Target, the Sll0864 protein of Synechocystis: MVQLSLSQVHQDQIYRHGERCYPEECCGLLLGKILIGENGHRHWQVVEVQPTENCWGDVEEFQQNNHQGNKLHYFAIDPKVLLSAQKDCRQKGLSIIGIFHSHPHGQPIPSEFDRAIAWPEYIYLIASGENGRFNTSRSWYLNEAGNFMEVDSTLLL

Starting nanobody (both chains numbered sequentially): EVQLVESGGGVVQPGGSLRLSCAASGFDFSLSAMYWYRQAAGIERELIAYINLLGITYYVDSVKGRFTISRDNSENTMYLQMNSLRAEDTGLYYCARGRFGLPGSGSNLDFIDHWGQGTLVTVSS

Modelled complex:
């Protein structure tokens, strides 16, 4: 079983970023540590939240008339940001342990494509809200059978 | 110009092995998530496996334990080692490049921005 812990400050950072990007999907990185308990249960501890720009369709040749609409349902993180974050984490004794994104118009539940293309071992935190406010999130991981399982989240103060 | 060129397909008996290659050019291969898809006659393309820019791999259940994806960034080449092949593995195998290294939460294939032409694998009984 996988448990996720994060602070209220981390949660507020995620919701504020989602609200700033509304009505577009926001995204970002969860940086931290994976702790293994005595029974082999994993505990994913968030140490830092790194909001990122949603780069879906942002390369110059892909900026088109309905560019805004594409980010309403999709997100992408710049691969250079991912590589830079990985390097920074190694220097800090941290890891990229997960991805967050928002569903500004839907439930905090991963899609079939999210399941098919999800990276194993990562926590996927999905924030959702109504009318531009974000107040709900659910977290997920991809099990060895390729299915998303919900993660029990613990908010630390 | 982005190019993805698959090779290594062929005819093989059930239980046999093949190794597919995807030679990439025209972009920074080391920054890309790379995918293998296959298409059997009369059905949609299906994801088989991927390897992201950080080296993390994923396999669909039907090939897990039999197929191995790998990449060689110094040769700009991705590979798919296919072992214990079955008749249902017959199809056209496509190399694909992912948009921005991470897929979106989308409901379609917009996360793939380039496809190869495919290489045919036939597992004959």
């Amino acid at each position: 079983m996988v448990q996720l812990s994060l602070s209220q400050v981390h949660q507020d950072q995620i919701y504020r970023h989602g609200e700033r990007c509304y009505p577009e999907e926001c995204c970002g990185l969860l940086l931290g540590k994976i702790l293994i308990g005595e029974n082999g249960h994993r505990h994913w501890q968030v140490v830092e939240v790194q909001p990122t720009e949603n780069c879906w369709g942002d390369v110059e040749e892909f900026q088109q008339n309905n560019h805004q609409g594409n980010k309403l349902h999709y997100f992408a993180i710049d691969p250079k940001v991912l590589l830079s974050a990985q390097k920074d984490c190694r220097q800090k004794g941290l890891s990229i342990i997960g991805i967050f994104h928002s569903h500004p118009h839907g439930q905090p539940i991963p899609s079939e494509f999210d399941r098919a293309i999800a990276w194993p071992e990562y926590i996927y935190l999905i924030a959702s809200g109504e009318n531009g406010r974000f107040n709900t999130s659910r977290s997920w991981y991809l099990n060895e059978a390729g299915n998303f399982m919900e993660v029990d989240s613990t908010l630390l103060l | 110009e982005v190019q993805l060129v698959e090779s290594g397909g062929g005819v093989v008996q059930p239980g046999g092995s093949l190794r597919l290659s995807c030679a990439a050019s025209g972009f920074d291969f080391s920054l890309s998530a790379m995918y293998w898809y296959r298409q059997a006659a009369g059905i949609e393309r299906e994801l088989i496996a991927y390897i992201n820019l950080l080296g993390i791999t994923y396999y669909v259940d039907s090939v897990k334990g039999r197929f191995t994806i790998s990449r060689d960034n110094s040769e700009n080449t991705m590979y798919l080692q296919m072992n214990s092949l079955r008749a249902e593995d017959t199809g056209l195998y496509y190399c694909a490049r992912g948009r921005f290294g991470l897929p979106g939460s989308g409901s379609n294939l917009d996360f793939i921005d380039h496809w190869g032409q495919g290489t045919l694998v036939t597992v004959s009984s």

All structures and effects on binding were computed, and none was measured.

## Round 1

The binder received two substitutions, Y to K at position 58 in CDR2 and P to G at position 103 in CDR3. Together they were predicted to leave the stability of the complex about the same. Neither the starting design nor the variant could be placed reliably on the target, so no contacts could be compared. The starting design remained the running best.

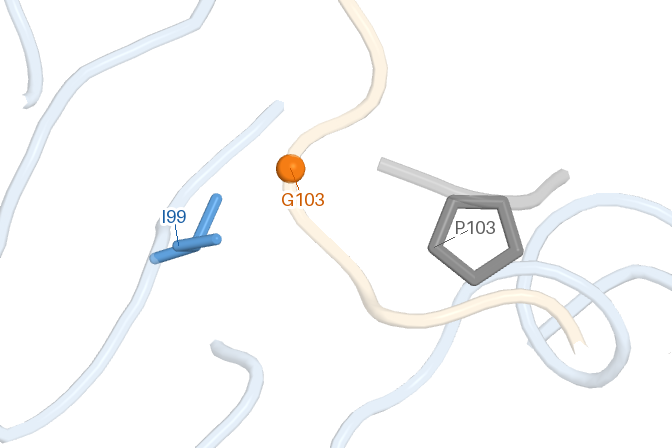
P to G at position 103 near target I99, with the old binder overlaid on the new pose (old side chain gray, new orange, target residues blue). Only one of the repeated predictions is pictured each time, with dashes for its possible hydrogen bonds; a bond that most other predictions lack is treated as absent in the text.

## Round 2

L to Q at position 54 in CDR2 was predicted to destabilize the complex and was dropped. A polar amide replaced a hydrophobic side chain of similar size, which may have removed useful nonpolar surface, although neither pose was certain enough to show this.

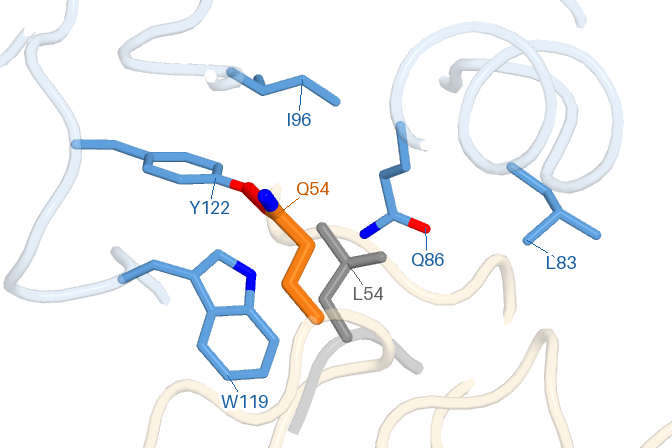
L to Q at position 54, with target L83, Q86, I96, W119 and Y122.

## Round 3

L to F at position 31 in CDR1 was combined with S to Y at position 107 in CDR3. The pair was predicted to destabilize the complex and was not kept. Both substitutions added aromatic bulk, but the binding mode remained unresolved and their effects could not be separated.

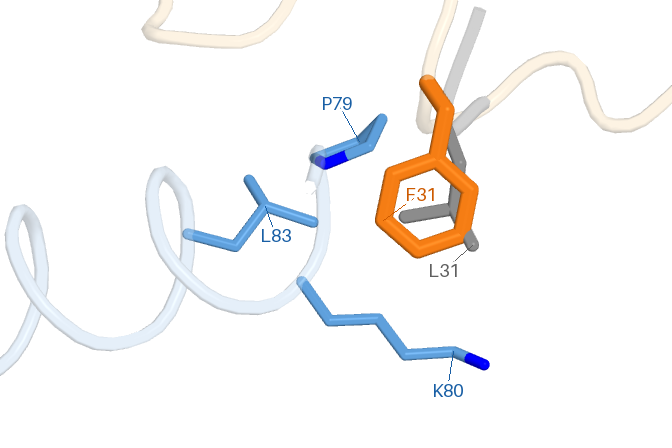
L to F at position 31, beside target P79, K80 and L83.

## Round 4

Changing I to F at position 56 in CDR2 was predicted to destabilize the complex, so isoleucine stayed. The site remained hydrophobic while exchanging a branched chain for a larger, flat ring. No dependable contacts were available to explain the loss.

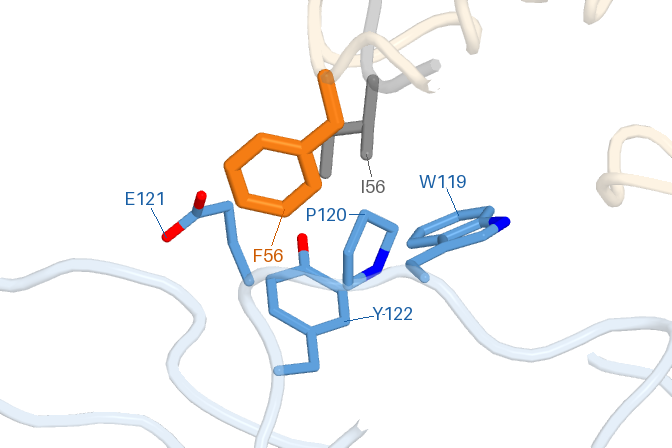
I to F at position 56, with target W119, P120, E121 and Y122.

## Round 5

The substitution G to R at position 106 in CDR3 was predicted to destabilize the complex and was discarded. Arginine added a long, positive side chain and reduced backbone freedom. Either might have disturbed the loop, but the models were too uncertain to tell.

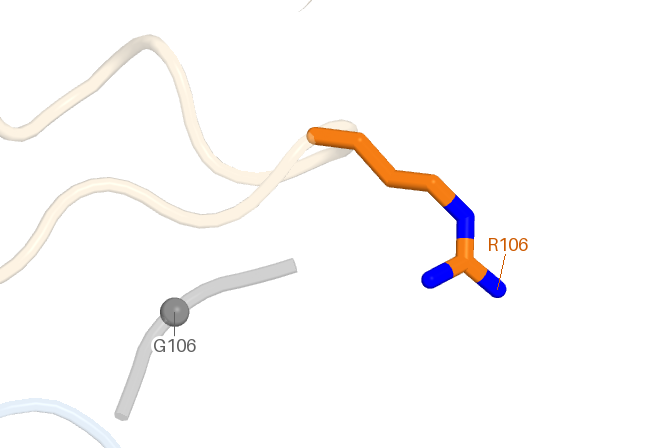
G to R at position 106, with the old binder overlaid on the new pose and no target residue near enough to draw.

## Round 6

Y to L at position 50 in CDR2 was predicted to destabilize the complex, and tyrosine was retained. Its ring or hydroxyl may have offered something leucine could not, though no target partner could be assigned to either residue.

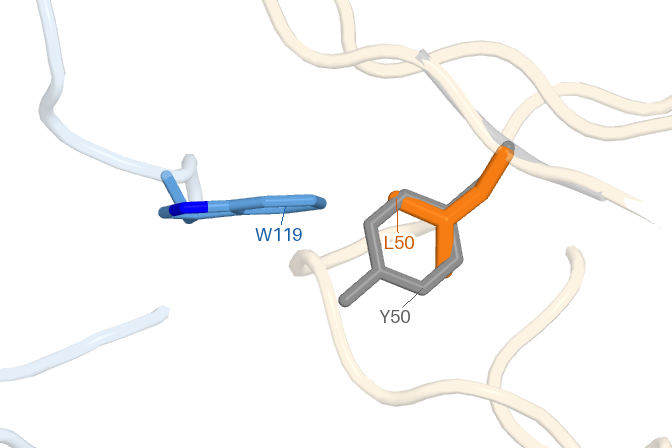
Y to L at position 50 near target W119, with the old binder overlaid on the new pose.

## Round 7

This round paired Y to N at position 35 in CDR1 with N to D at position 108 in CDR3. Predicted stability was essentially unchanged, and neither was carried forward. Removing a ring and adding a negative charge still left the binder without a well-defined placement.

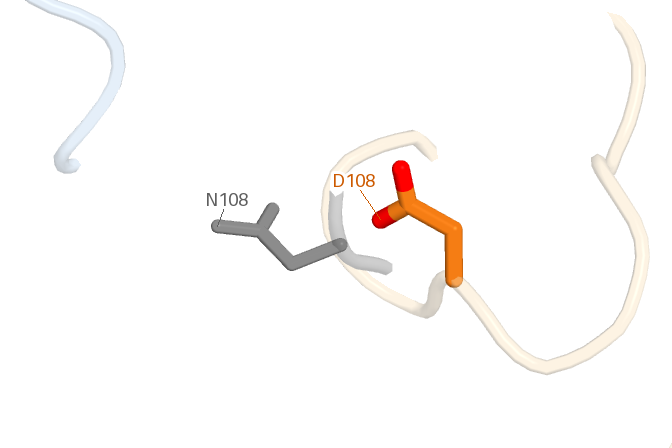
N to D at position 108, with the old binder overlaid on the new pose and no target residue within drawing range.

## Round 8

L to S at position 53 in CDR2 was predicted to destabilize the complex. Small, polar serine offered much less surface for hydrophobic packing, a plausible cause that the uncertain poses could not confirm. The starting design was still the running best.

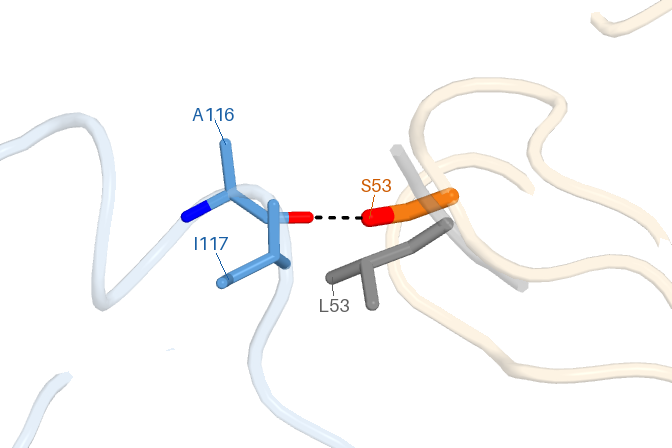
L to S at position 53 near target A116 and I117, with the old binder overlaid on the new pose.

## Round 9

I to E at position 56 in CDR2 was made together with D to A at position 113 in CDR3. The combination was predicted to stabilize the complex greatly and became the running best.

The binder now adopted a well-defined pose. Its E56 lay against target W119 and Y122 and formed a hydrogen bond to that tyrosine. Glutamate plausibly suited this aromatic patch because its methylene groups can rest on rings while its carboxylate accepts a hydrogen bond. Binder A113 made no consistent target contact, but losing the aspartate could have affected CDR3 indirectly, so the gain could be credited only to the pair.

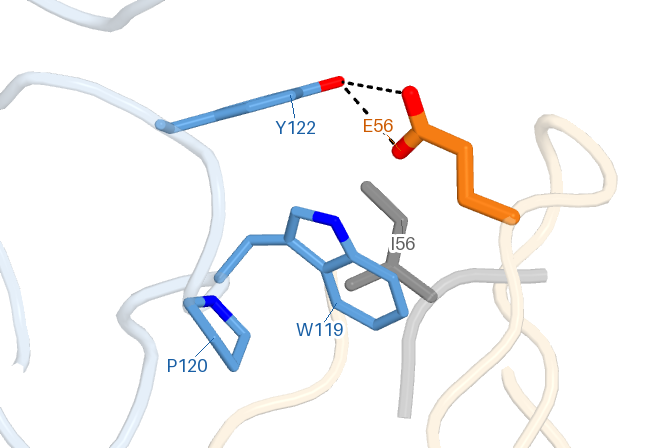
I to E at position 56, with target W119, P120 and Y122.

## Round 10

Together, E to R at position 56 in CDR2 and F to Y at position 111 in CDR3 were predicted to destabilize the complex severely. Both were rejected.

In the running best, binder E56 was hydrogen-bonded to target Y122 and binder F111 rested on target A116, whereas the variant had no reliable pose. Arginine reversed the charge and removed a hydrogen-bond acceptor, while tyrosine brought a hydroxyl to a nonpolar contact. Either could have been responsible.

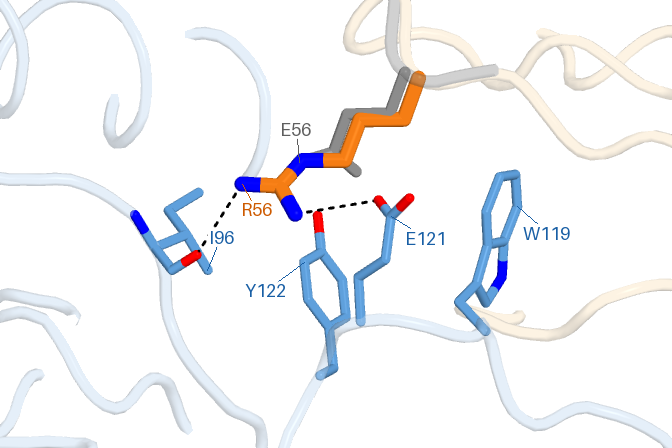
E to R at position 56, with target I96, W119, E121 and Y122.

## Round 11

L to D at position 31 in CDR1 accompanied G to W at position 104 in CDR3. They were predicted to destabilize the complex strongly, and the running best stood.

Binder L31 had packed against target P79 and K80, and binder G104 had grazed target A116, I117 and A118. The variant could no longer be placed with confidence. Aspartate may have sacrificed hydrophobic packing, or tryptophan may have been too large for the space beside the loop.

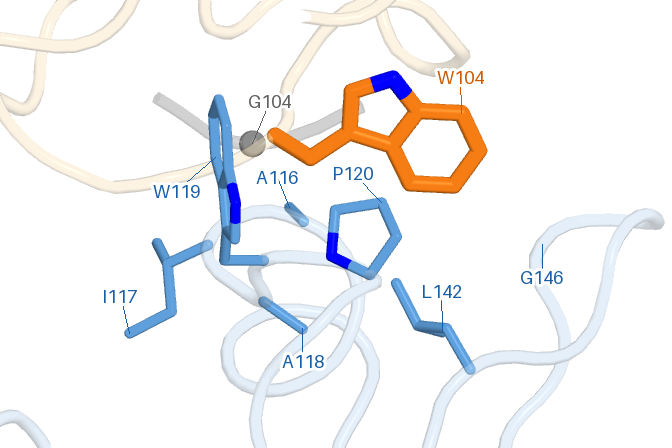
G to W at position 104, with target residues A116 to P120, L142 and G146.

## Round 12

Made alone, Y to K at position 58 in CDR2 was predicted to stabilize the complex and was carried forward.

The tyrosine had contacted only target P120. Lysine lay along target W119 and P120 and formed a salt bridge with target E121, so both its aliphatic stem and its charged tip probably contributed. CDR3 also shifted: binder L102 moved from target L82 to target W119 and Y122, and a backbone hydrogen bond with target A116 passed from binder S105 to G104. The same substitution had brought no gain as part of a pair in round 1, suggesting that its value depended on the rest of the binder.

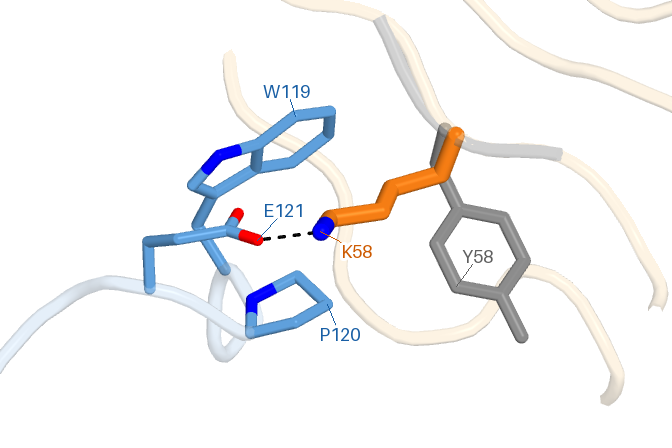
Y to K at position 58, with target W119, P120 and E121.

## Round 13

S to P at position 105 in CDR3 was predicted to stabilize the complex and joined the running best. Serine had only brushed target A116 and A118, whereas proline packed against target L142. Its nonpolar ring probably made a better partner for leucine, and its restricted backbone may have steadied this glycine-rich loop.

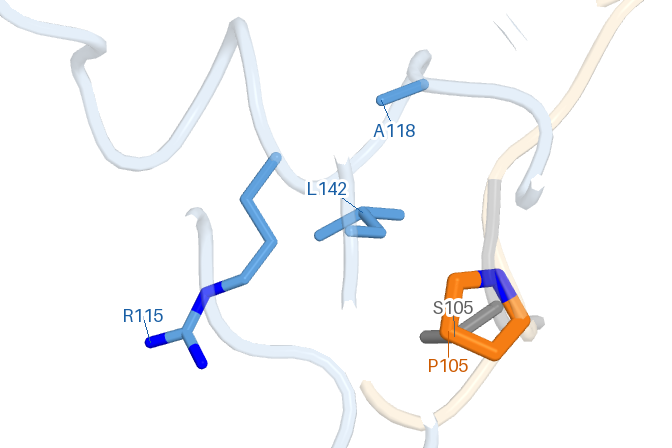
S to P at position 105, with target R115, A118 and L142.

## Round 14

L to V at position 53 in CDR2 and P to G at position 103 in CDR3 were jointly predicted to stabilize the complex. Both were kept.

Local contacts did not explain the gain. The shorter valine retained target L82 but lost P79 and L83. Binder P103 had packed against target W119, while glycine only skimmed target I117, A118 and W119. Elsewhere, binder F100, L102 and F111 gained contacts with target W56, I99 and F113, respectively, although binder L102 left target W119 and binder G104 lost its hydrogen bond to target A116. A more flexible CDR3 may have settled more favorably, but neither substitution was tested alone.

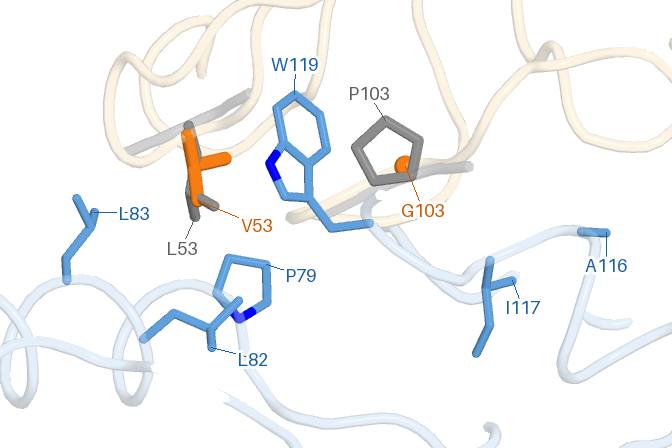
L to V at position 53 and P to G at position 103, with target P79, L82, L83, A116, I117 and W119.

## Round 15

S to M at position 30 in CDR1 was paired with N to M at position 52 in CDR2. A large destabilization of the complex was predicted, and neither was retained.

Binder S30 had been in marginal contact with target L83, and binder N52 had sat against target W119. With both methionines the pose became uncertain, perhaps because one or both longer side chains crowded the interface.

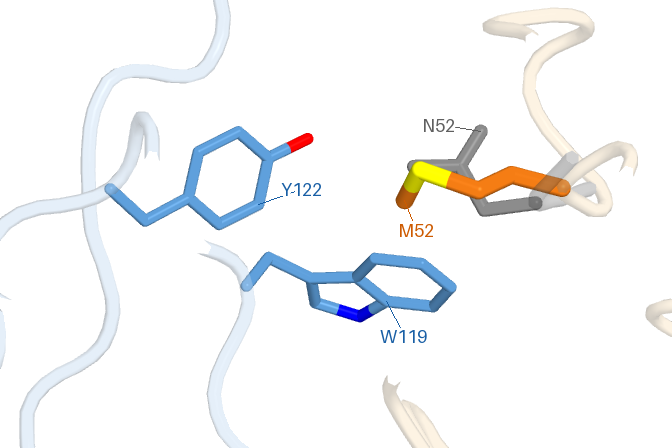
N to M at position 52, with target W119 and Y122.

## Round 16

Substituting G to F at position 101 in CDR3 was predicted to destabilize the complex, so glycine stayed.

Glycine had lightly touched target P79 and L82. Phenylalanine packed against target V59 and P79, while binder V53 shifted from target L82 to L83. The added packing apparently did not repay the cost of disturbing a neighboring contact or restricting the loop.

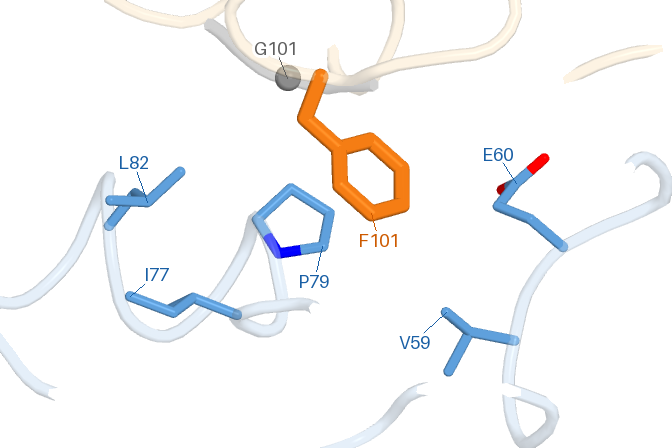
G to F at position 101, with target V59, E60, I77, P79 and L82.

## Round 17

V to L at position 53 in CDR2, combined with S to R at position 107 in CDR3, was predicted to stabilize the complex and gave a new running best.

The restored leucine reached target P79, L82 and L83, where valine had reached only L82. Binder S107 had made a glancing contact with target R115, while the longer arginine formed a hydrogen bond to the backbone of target E144. Fuller coverage of the hydrophobic helix surface and the new polar contact could each have helped.

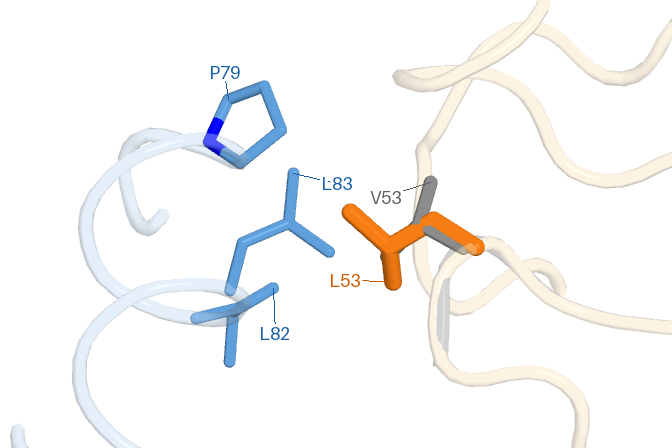
V to L at position 53, with target P79, L82 and L83.

## Round 18

F to W at position 100 in CDR3 left the predicted stability about the same and was not adopted.

Phenylalanine had contacted target W56, F62, F113 and I117. Tryptophan kept target I117, added a hydrogen bond to its backbone and reached target I77 and L82, but gave up the aromatic partners. The gains and losses appeared to cancel.

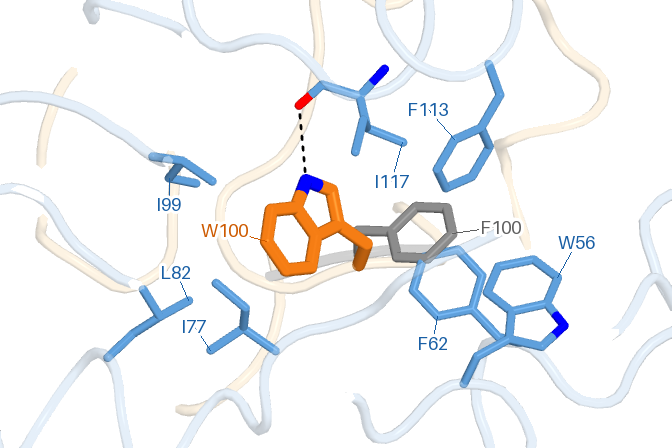
F to W at position 100, with target W56, F62, I77, L82, F113 and I117.

## The best design

The design from round 17 was the best overall and was predicted to form a far more stable complex than the starting nanobody. It differed from the start in carrying E56, K58, G103, P105, R107 and A113.

Final sequence: EVQLVESGGGVVQPGGSLRLSCAASGFDFSLSAMYWYRQAAGIERELIAYINLLGETKYVDSVKGRFTISRDNSENTMYLQMNSLRAEDTGLYYCARGRFGLGGPGRNLDFIAHWGQGTLVTVSS

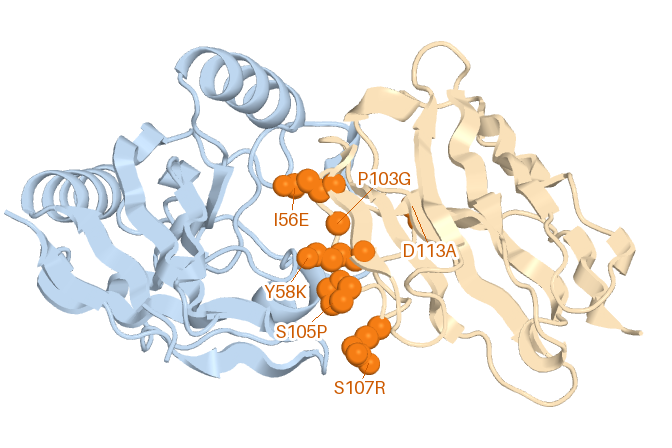
The whole final complex, with the target pale blue, the binder pale orange and side chains that differ from the start as orange spheres.

## What the predictions favored

Around target W119 to Y122, the predictions favored CDR2 side chains that combined packing with a polar interaction: binder E56 bonded to target Y122, and binder K58 paired with target E121. Binder Y50 and N52 also lay against target W119. The target helix spanning P79 to Q86 suited leucines at binder positions 31, 53 and 54.

In CDR3, aromatic rings at positions 100 and 111 covered the hydrophobic surface around target F113 and I117, with F and W about equally favored at 100. Binder L102 met target Y122, P105 met target L142, and R107 reached the backbone of target E144, while positions 101, 103 and 104 held glycine. Salt bridges from binder R97 to target E61 and from framework K64 to target E144 were modelled but never tested.

The predictions argued against polar replacements for the binder's leucines (S at 53, Q at 54), leucine at 50, phenylalanine at 56 or 101, and arginine at 106, although most of these were judged without a reliable pose. The largest predicted losses came from pairs whose members were not tested separately, so the binder combinations most clearly to avoid were R56 with Y111, D31 with W104, and M30 with M52.